User: The target is the nucleoside diphosphate kinase regulator from Massilia: MTHKLPRIFVSSTDFERLMARLRALPIADADRLQGLADELDRADVRDCRAMPADVVMMGSTVTFAIGTGADLTLTLVYPDEMDGQADRISVFAPVGSALLGLPVGARIEWPRPDGLTQLITIKQVS

The starting minibinder is: MTDEEEQLFRLKKYSKYFDAMDDDGLEDLFYVIYQNVGALAGKELPLEKHKKIFREFLAKWRAEQ

Where do they meet?

Model: The binder's first helix lies along the target's Gly84 to Ala86 loop and its Ala70 to Leu74 stretch. The second helix reaches the target's Ile66, Leu72, Met82, Arg88 to Pro94, Arg112 to Asp114, and Gln118. All structures and binding effects here are computed, with none measured.

User: So if I mutate the binder's glutamine 35 to tryptophan, does predicted binding go down?

Model: Yes, it drops. Gln35, in the second helix, rests against the target's Pro94 and Pro113. Tryptophan keeps Pro94 but trades Pro113 for Trp110, and the binder's Tyr31 loses contact with the target's Asp114. The bulky ring may fit this spot poorly.

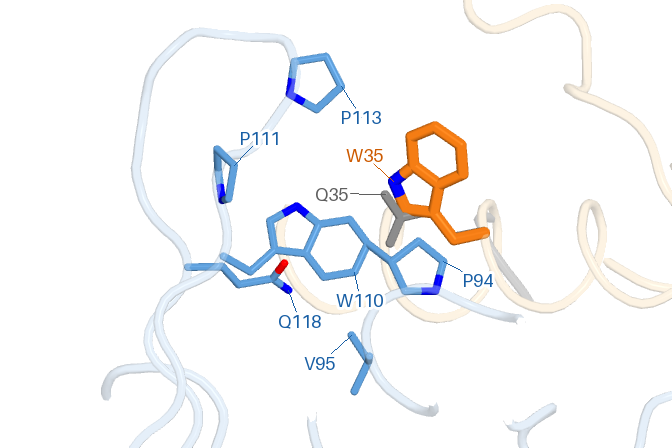
Glutamine 35 to tryptophan near the target's Pro94, Trp110 and Pro113, with the old side chain gray, the new one orange and target residues blue. These views use one predicted model apiece and draw its polar contacts as dashes; some don't hold up in repeat predictions, and the text doesn't count them.

User: Does leucine 29 to lysine make it a weaker binder?

Model: Yes, far weaker in the prediction. Leu29, in the second helix, sits against the target's Leu72, and with lysine no reliable complex emerges. Burying a charge against that nonpolar side chain is probably costly.

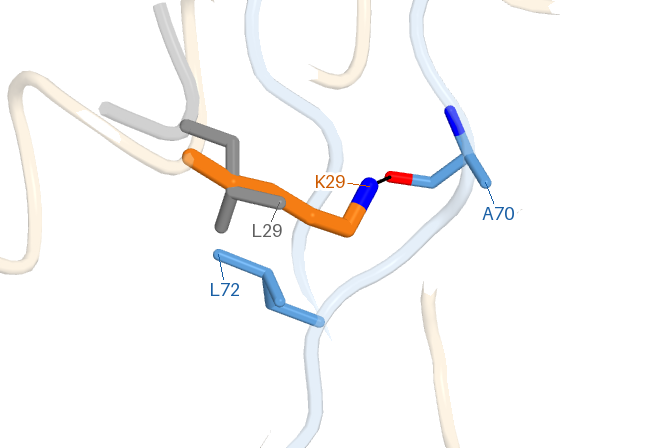
Leucine 29 to lysine, with the target's Ala70 and Leu72.

User: Does tyrosine 17 to tryptophan strengthen binding?

Model: No, predicted binding gets much weaker. Tyr17, in the first helix, lies over the target's Ala70, Asp71 and Leu72. The variant has no dependable placement, perhaps because the larger ring cannot fit the same space.

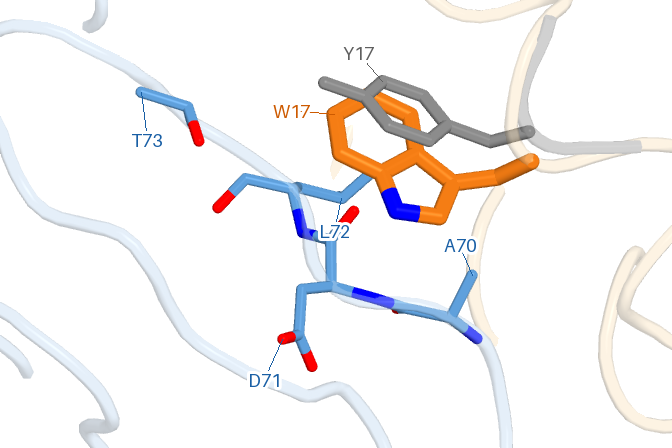
Tyrosine 17 to tryptophan, overlaid on the earlier pose, with the target's Ala70 to Thr73.

User: For leucine 29 to glutamine, which way does binding move?

Model: Sharply downward, as modelled. Leucine's contact with the target's Leu72 again gives way to an uncertain complex. Glutamine is neutral, so the difficulty seems to extend beyond charge to polarity itself.

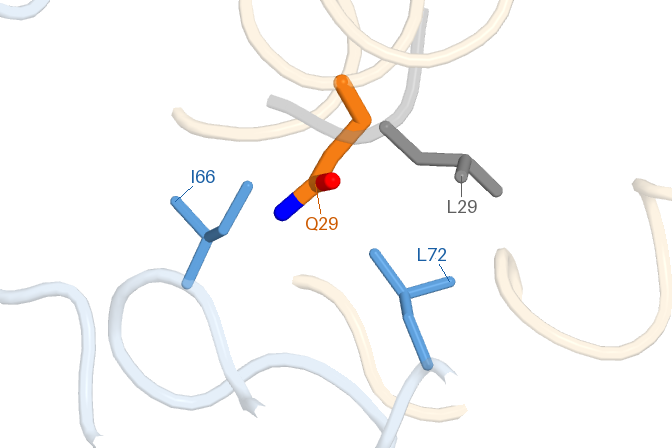
Leucine 29 to glutamine, with the target's Ile66 and Leu72.

User: Briefly: lysine 13 to glutamate and binding?

Model: It greatly improves predicted binding, making this the best design so far. Both side chains touch the target's Ala86 from the first helix, and glutamate even brings a like charge near Asp87, so local contacts don't explain the gain. Elsewhere, the binder's Tyr17 gains a hydrogen bond to the target's Thr73 backbone, Gln35 gains one to Trp110, and Ala39 meets Phe92. The binder may settle better overall.

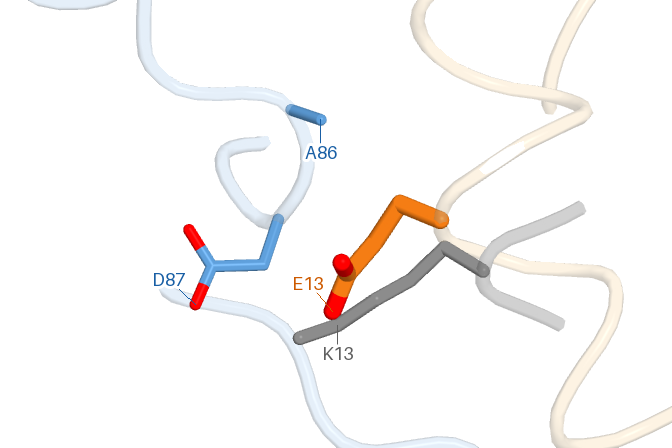
Lysine 13 to glutamate, with the target's Ala86 and Asp87.

User: Building on that, how would leucine 40 to lysine change engagement with the target?

Model: It strengthens predicted engagement, and Lys40 joins Glu13 in the best design so far. Leu40, in the second helix, touches the target's Met82. Lysine keeps that contact and adds a salt bridge to Asp83. Its long carbon chain can plausibly stand in for leucine while its tip pairs with the acid.

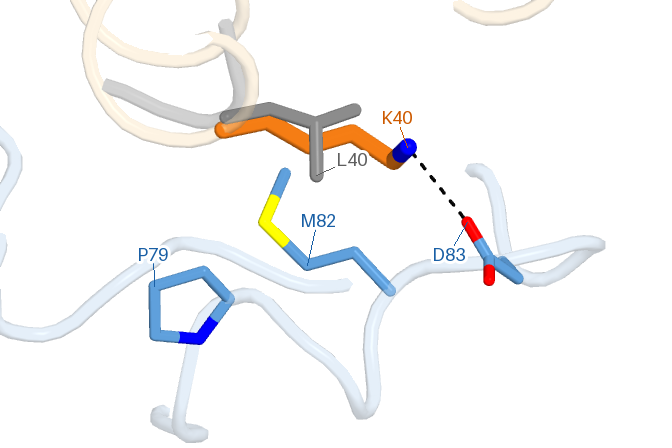
Leucine 40 to lysine, with the target's Met82 and Asp83.

User: If I introduce tyrosine 14 to leucine, does binding go down?

Model: Yes, it is predicted to drop steeply. Tyr14, in the first helix, presses on the target's Leu74 and hydrogen bonds to the Ala86 backbone. Leucine, shorter and without a hydroxyl, only grazes them. The binder's Arg10 also swaps a backbone bond from the target's Met82 to Arg88, suggesting that the helix sits differently in this setting.

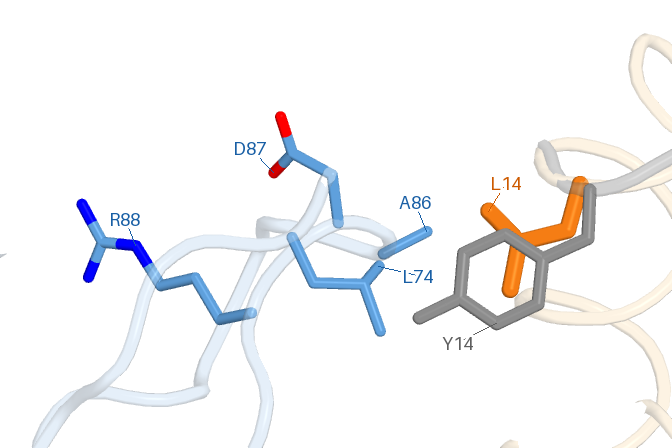
Tyrosine 14 to leucine, with the target's Leu74 and Ala86.

User: Do glutamate 6 to histidine, arginine 10 to asparagine, glutamate 27 to aspartate and leucine 29 to isoleucine together weaken the binder?

Model: Yes, computed binding is far weaker. His6 removes a like charge near the target's Asp83, and Ile29 still meets Leu72. But Asn10 loses arginine's bonds to the Met82 and Gln85 backbone, and Asp27 loses the salt bridge to Arg112. The binder's Phe9 also leaves its target loop. The shorter side chains may not reach, though no single mutation can be blamed.

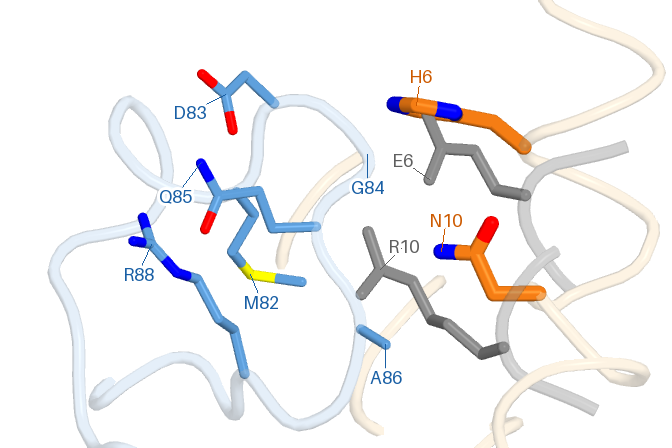
Arginine 10 to asparagine and glutamate 6 to histidine, with the target's Met82 to Ala86.

User: Does lysine 43 to arginine strengthen binding?

Model: No, predicted binding stays about the same, and lysine remains. Neither side chain makes lasting contact with the target from this binder loop, and the charge is unchanged.

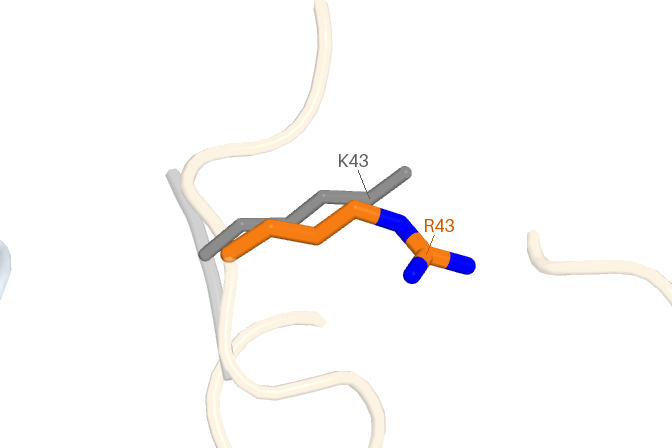
Lysine 43 to arginine, with no target residue close enough to draw.

User: For aspartate 28 to glutamate, what is the direction of any change?

Model: Downward: modelled binding deteriorates badly. Asp28, in the second helix, touches the target's Ile66, Trp110 and Gln118, hydrogen bonds to Gln118 and forms a salt bridge with Arg112. Glutamate keeps Ile66 and Gln118 but loses Trp110 and the salt bridge. One extra carbon apparently misplaces the charge.

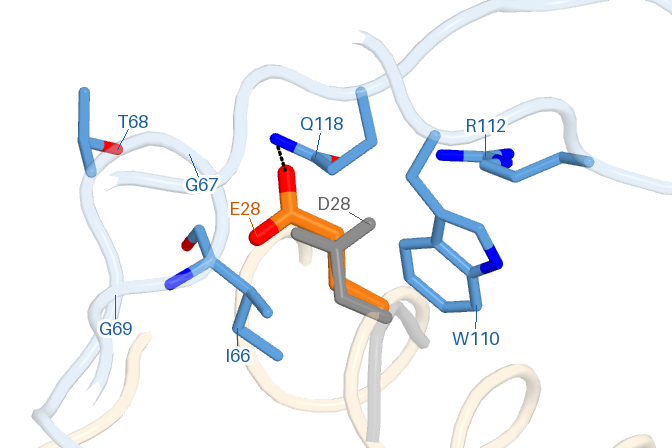
Aspartate 28 to glutamate, with the target's Ile66, Trp110, Arg112 and Gln118.

User: Briefly: tyrosine 14 to leucine, phenylalanine 18 to methionine, aspartate 19 to alanine and glutamine 35 to glutamate, all together?

Model: They improve predicted binding, and all four carry into the best design so far. Leu14 gives up the bond to the target's Ala86 but now sits against Leu74. Glu35 keeps glutamine's contacts with Pro94, Trp110 and Pro113, including the Trp110 hydrogen bond. Binder positions 18 and 19 make no steady target contact before or after. The binder's Arg10 gains packing against the target's Met82, and Tyr34 against Pro113, while Tyr17 loses its Thr73 bond. Leu14 alone did badly, so its effect depends on context, and no one mutation earns the credit.

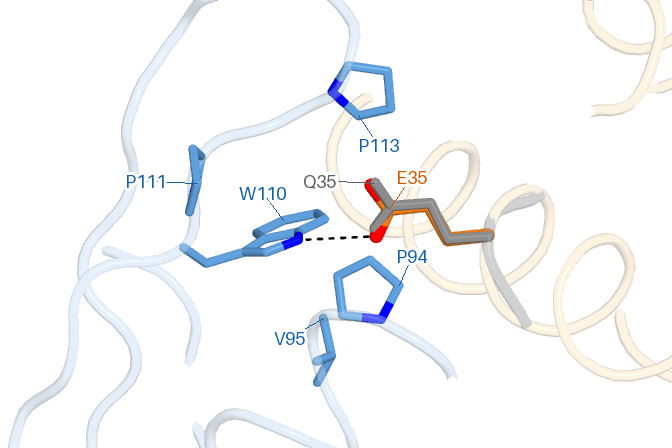
Glutamine 35 to glutamate, with the target's Pro94, Trp110 and Pro113.

User: How would arginine 10 to glutamine change engagement?

Model: It weakens engagement in the prediction. From the first helix, Arg10 hydrogen bonds to the target's Met82 and Gln85 backbone and touches Met82 and Ala86. Glutamine only brushes Met82, and the binder's Phe9 loses Gly84 and Ala86. A new salt bridge from the binder's Lys16 to the target's Asp87 doesn't compensate. Arginine's reach and hydrogen bond donors seem suited to this loop.

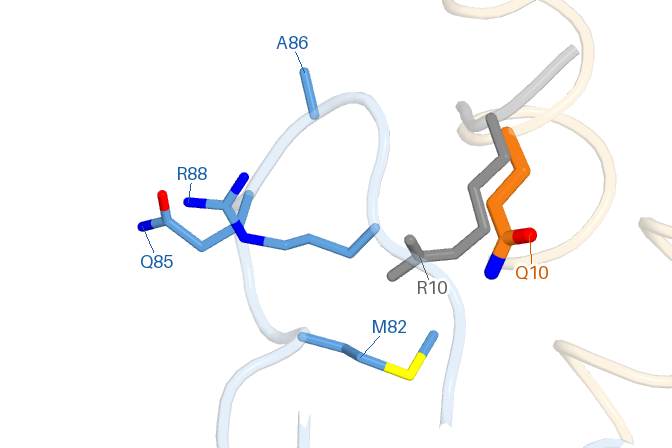
Arginine 10 to glutamine, with the target's Met82, Gln85 and Ala86.

User: If I introduce valine 32 to aspartate, does binding go down?

Model: Yes, predicted binding falls sharply. Val32, in the second helix, rests on the target's Trp110, and aspartate leaves no convincing bound arrangement. The likely cost is stripping water from a charge in nonpolar surroundings.

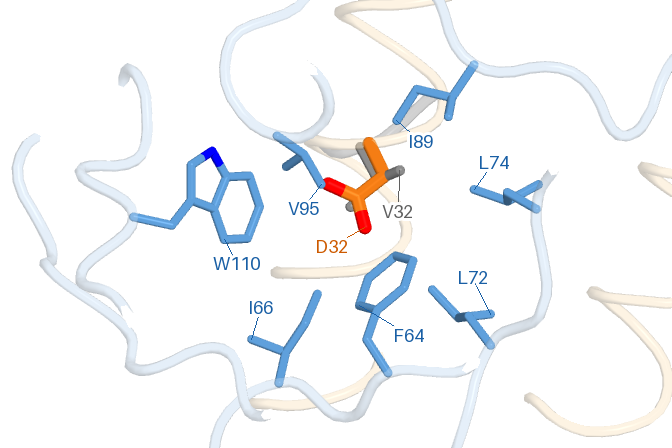
Valine 32 to aspartate, overlaid on the earlier pose, with the target's Ile66, Leu72, Ile89 and Trp110.

User: Does leucine 14 to glutamate make it a weaker binder?

Model: Yes, far weaker by prediction. Leu14 covers the target's Leu74, and the glutamate variant cannot be placed reliably. Tyrosine and leucine can each offer Leu74 a nonpolar face, which a carboxylate presumably cannot.

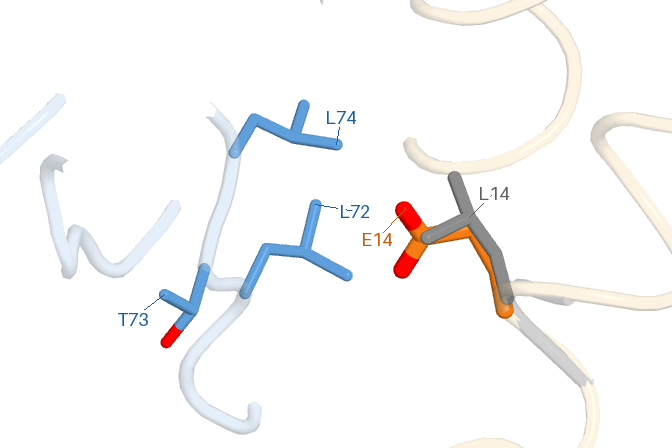
Leucine 14 to glutamate, overlaid on the earlier pose, with the target's Leu72 to Leu74.

User: Does tyrosine 17 to methionine strengthen binding?

Model: No, it is expected to weaken greatly. Tyr17 now lies against the target's Leu72 and Thr73, and with methionine the complex becomes uncertain. Since tryptophan also fared badly, tyrosine's particular shape or hydroxyl may matter more than hydrophobicity alone.

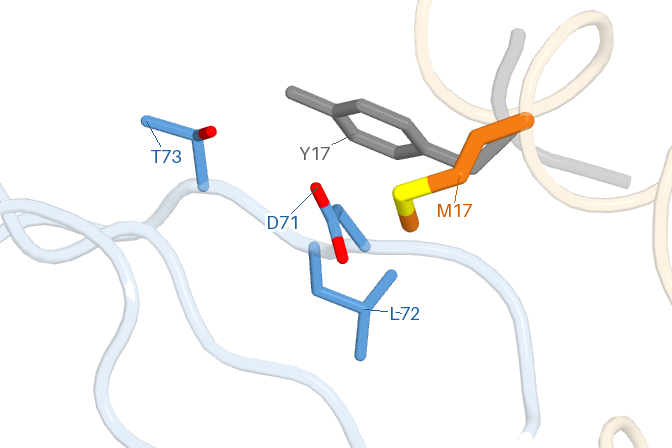
Tyrosine 17 to methionine, overlaid on the earlier pose, with the target's Asp71 to Thr73.

User: For tyrosine 34 to phenylalanine, which way does binding move?

Model: Steeply downward in the prediction. Tyr34, in the second helix, touches the target's Pro113, whereas phenylalanine holds no steady contact. The binder's Arg10 also rearranges along the target loop. Only a hydroxyl is removed, and the contacts don't fully explain so large an effect.

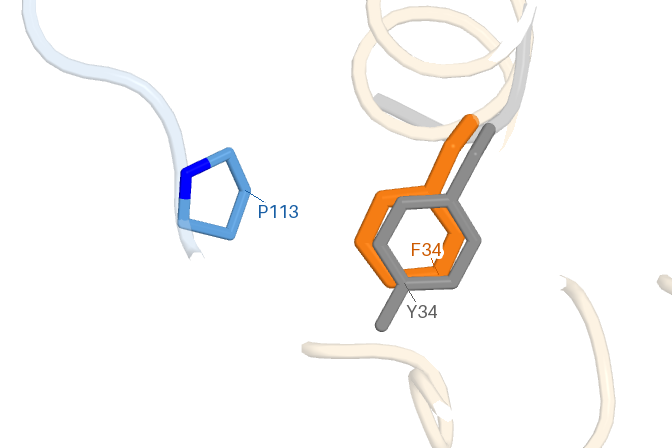
Tyrosine 34 to phenylalanine, with the target's Pro113.

User: Briefly: arginine 10 to lysine, tyrosine 31 to serine, tyrosine 34 to phenylalanine and lysine 40 to glutamate, combined?

Model: They severely impair predicted binding, leaving no trustworthy pose. Serine removes the ring that covers the target's Trp110 and Arg112 to Asp114, Glu40 would repel the target's Asp83, and Lys10 has fewer donors than arginine for the loop backbone. Phe34 was already harmful alone, so the others' shares are unknown.

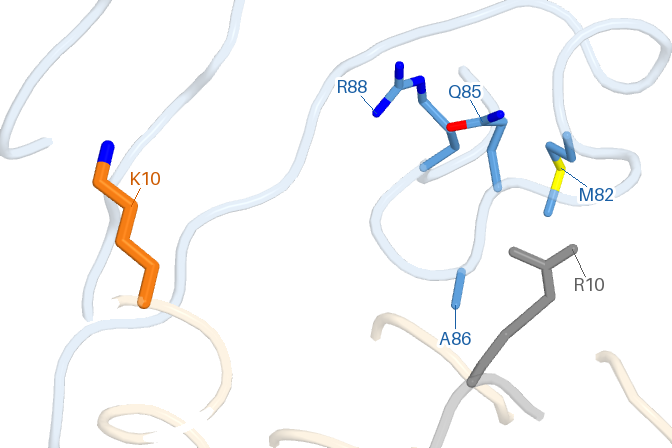
Arginine 10 to lysine, overlaid on the earlier pose, with the target's Met82, Gln85 and Ala86.

User: How would glutamate 35 to methionine change engagement?

Model: It weakens computed engagement. Methionine still touches the target's Pro94 and Pro113 but loses Trp110, including the hydrogen bond. The binder's Asp28 also loses Trp110, and Tyr34 loses Pro113. Together with the tryptophan result, this suggests position 35 prefers a polar tip that can accept a hydrogen bond.

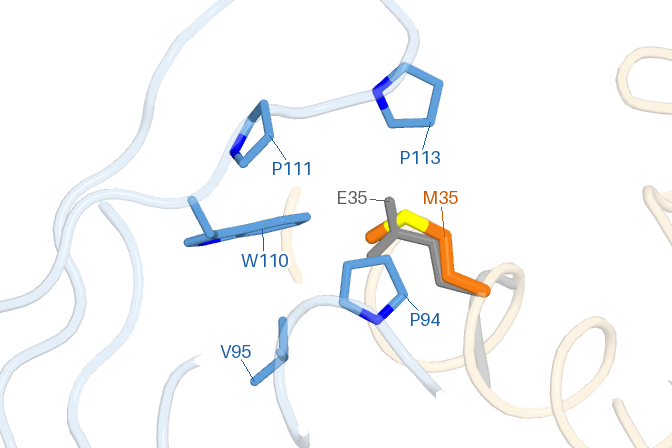
Glutamate 35 to methionine, with the target's Pro94, Trp110 and Pro113.

User: If I combine phenylalanine 9 to threonine, arginine 10 to lysine, leucine 29 to phenylalanine and glutamate 35 to serine, does binding go down?

Model: Yes, predicted binding drops heavily, and no credible complex forms. The original residues meet the target's Met82 to Ala86 loop, Leu72 and Trp110. Threonine and serine may be too short, lysine may bond less well, and phenylalanine may crowd Leu72, but these effects cannot be separated.

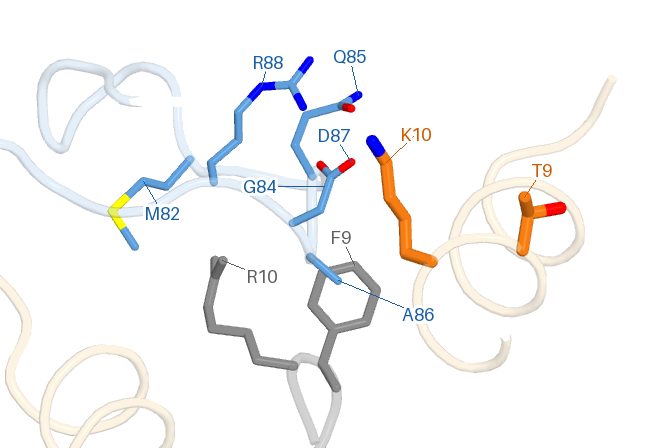
Arginine 10 to lysine and phenylalanine 9 to threonine, overlaid on the earlier pose, with the target's Met82 and Gly84 to Ala86.

User: Which design is best overall?

Model: The one carrying Glu13, Leu14, Met18, Ala19, Glu35 and Lys40. It has a confidently modelled interface and far better predicted binding than the start: MTDEEEQLFRLKELSKYMAAMDDDGLEDLFYVIYENVGAKAGKELPLEKHKKIFREFLAKWRAEQ

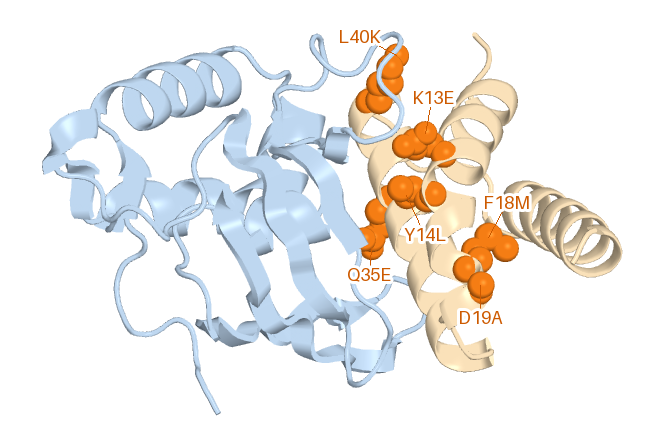
The final complex, with the target pale blue, the binder pale orange and side chains that differ from the start as orange spheres.

User: What does this target want from a binder?

Model: The predictions favor a nonpolar center, with the binder's Leu29 and Tyr17 on the target's Leu72, Val32 on Trp110, and position 14 on Leu74. Leucine serves at 14 only alongside its companion mutations.

Around that center, they favor polar side chains of the proper reach: the binder's Arg10 for the target's Met82 and Gln85 backbone, Asp28 for Arg112, Lys40 for Asp83, and glutamate or glutamine at 35 for Trp110. Glu13 and Tyr34 are also preferred, for less clear reasons. The binder's Phe9, Glu27, Tyr31 and Asn36 hold contacts too, but none is tested alone.

The predictions argue against charge at binder positions 14, 29 and 32, a polar residue at 29, shortening Arg10, and large nonpolar residues at 35. Even modest swaps at Tyr17, Asp28 and Tyr34 are predicted to be costly.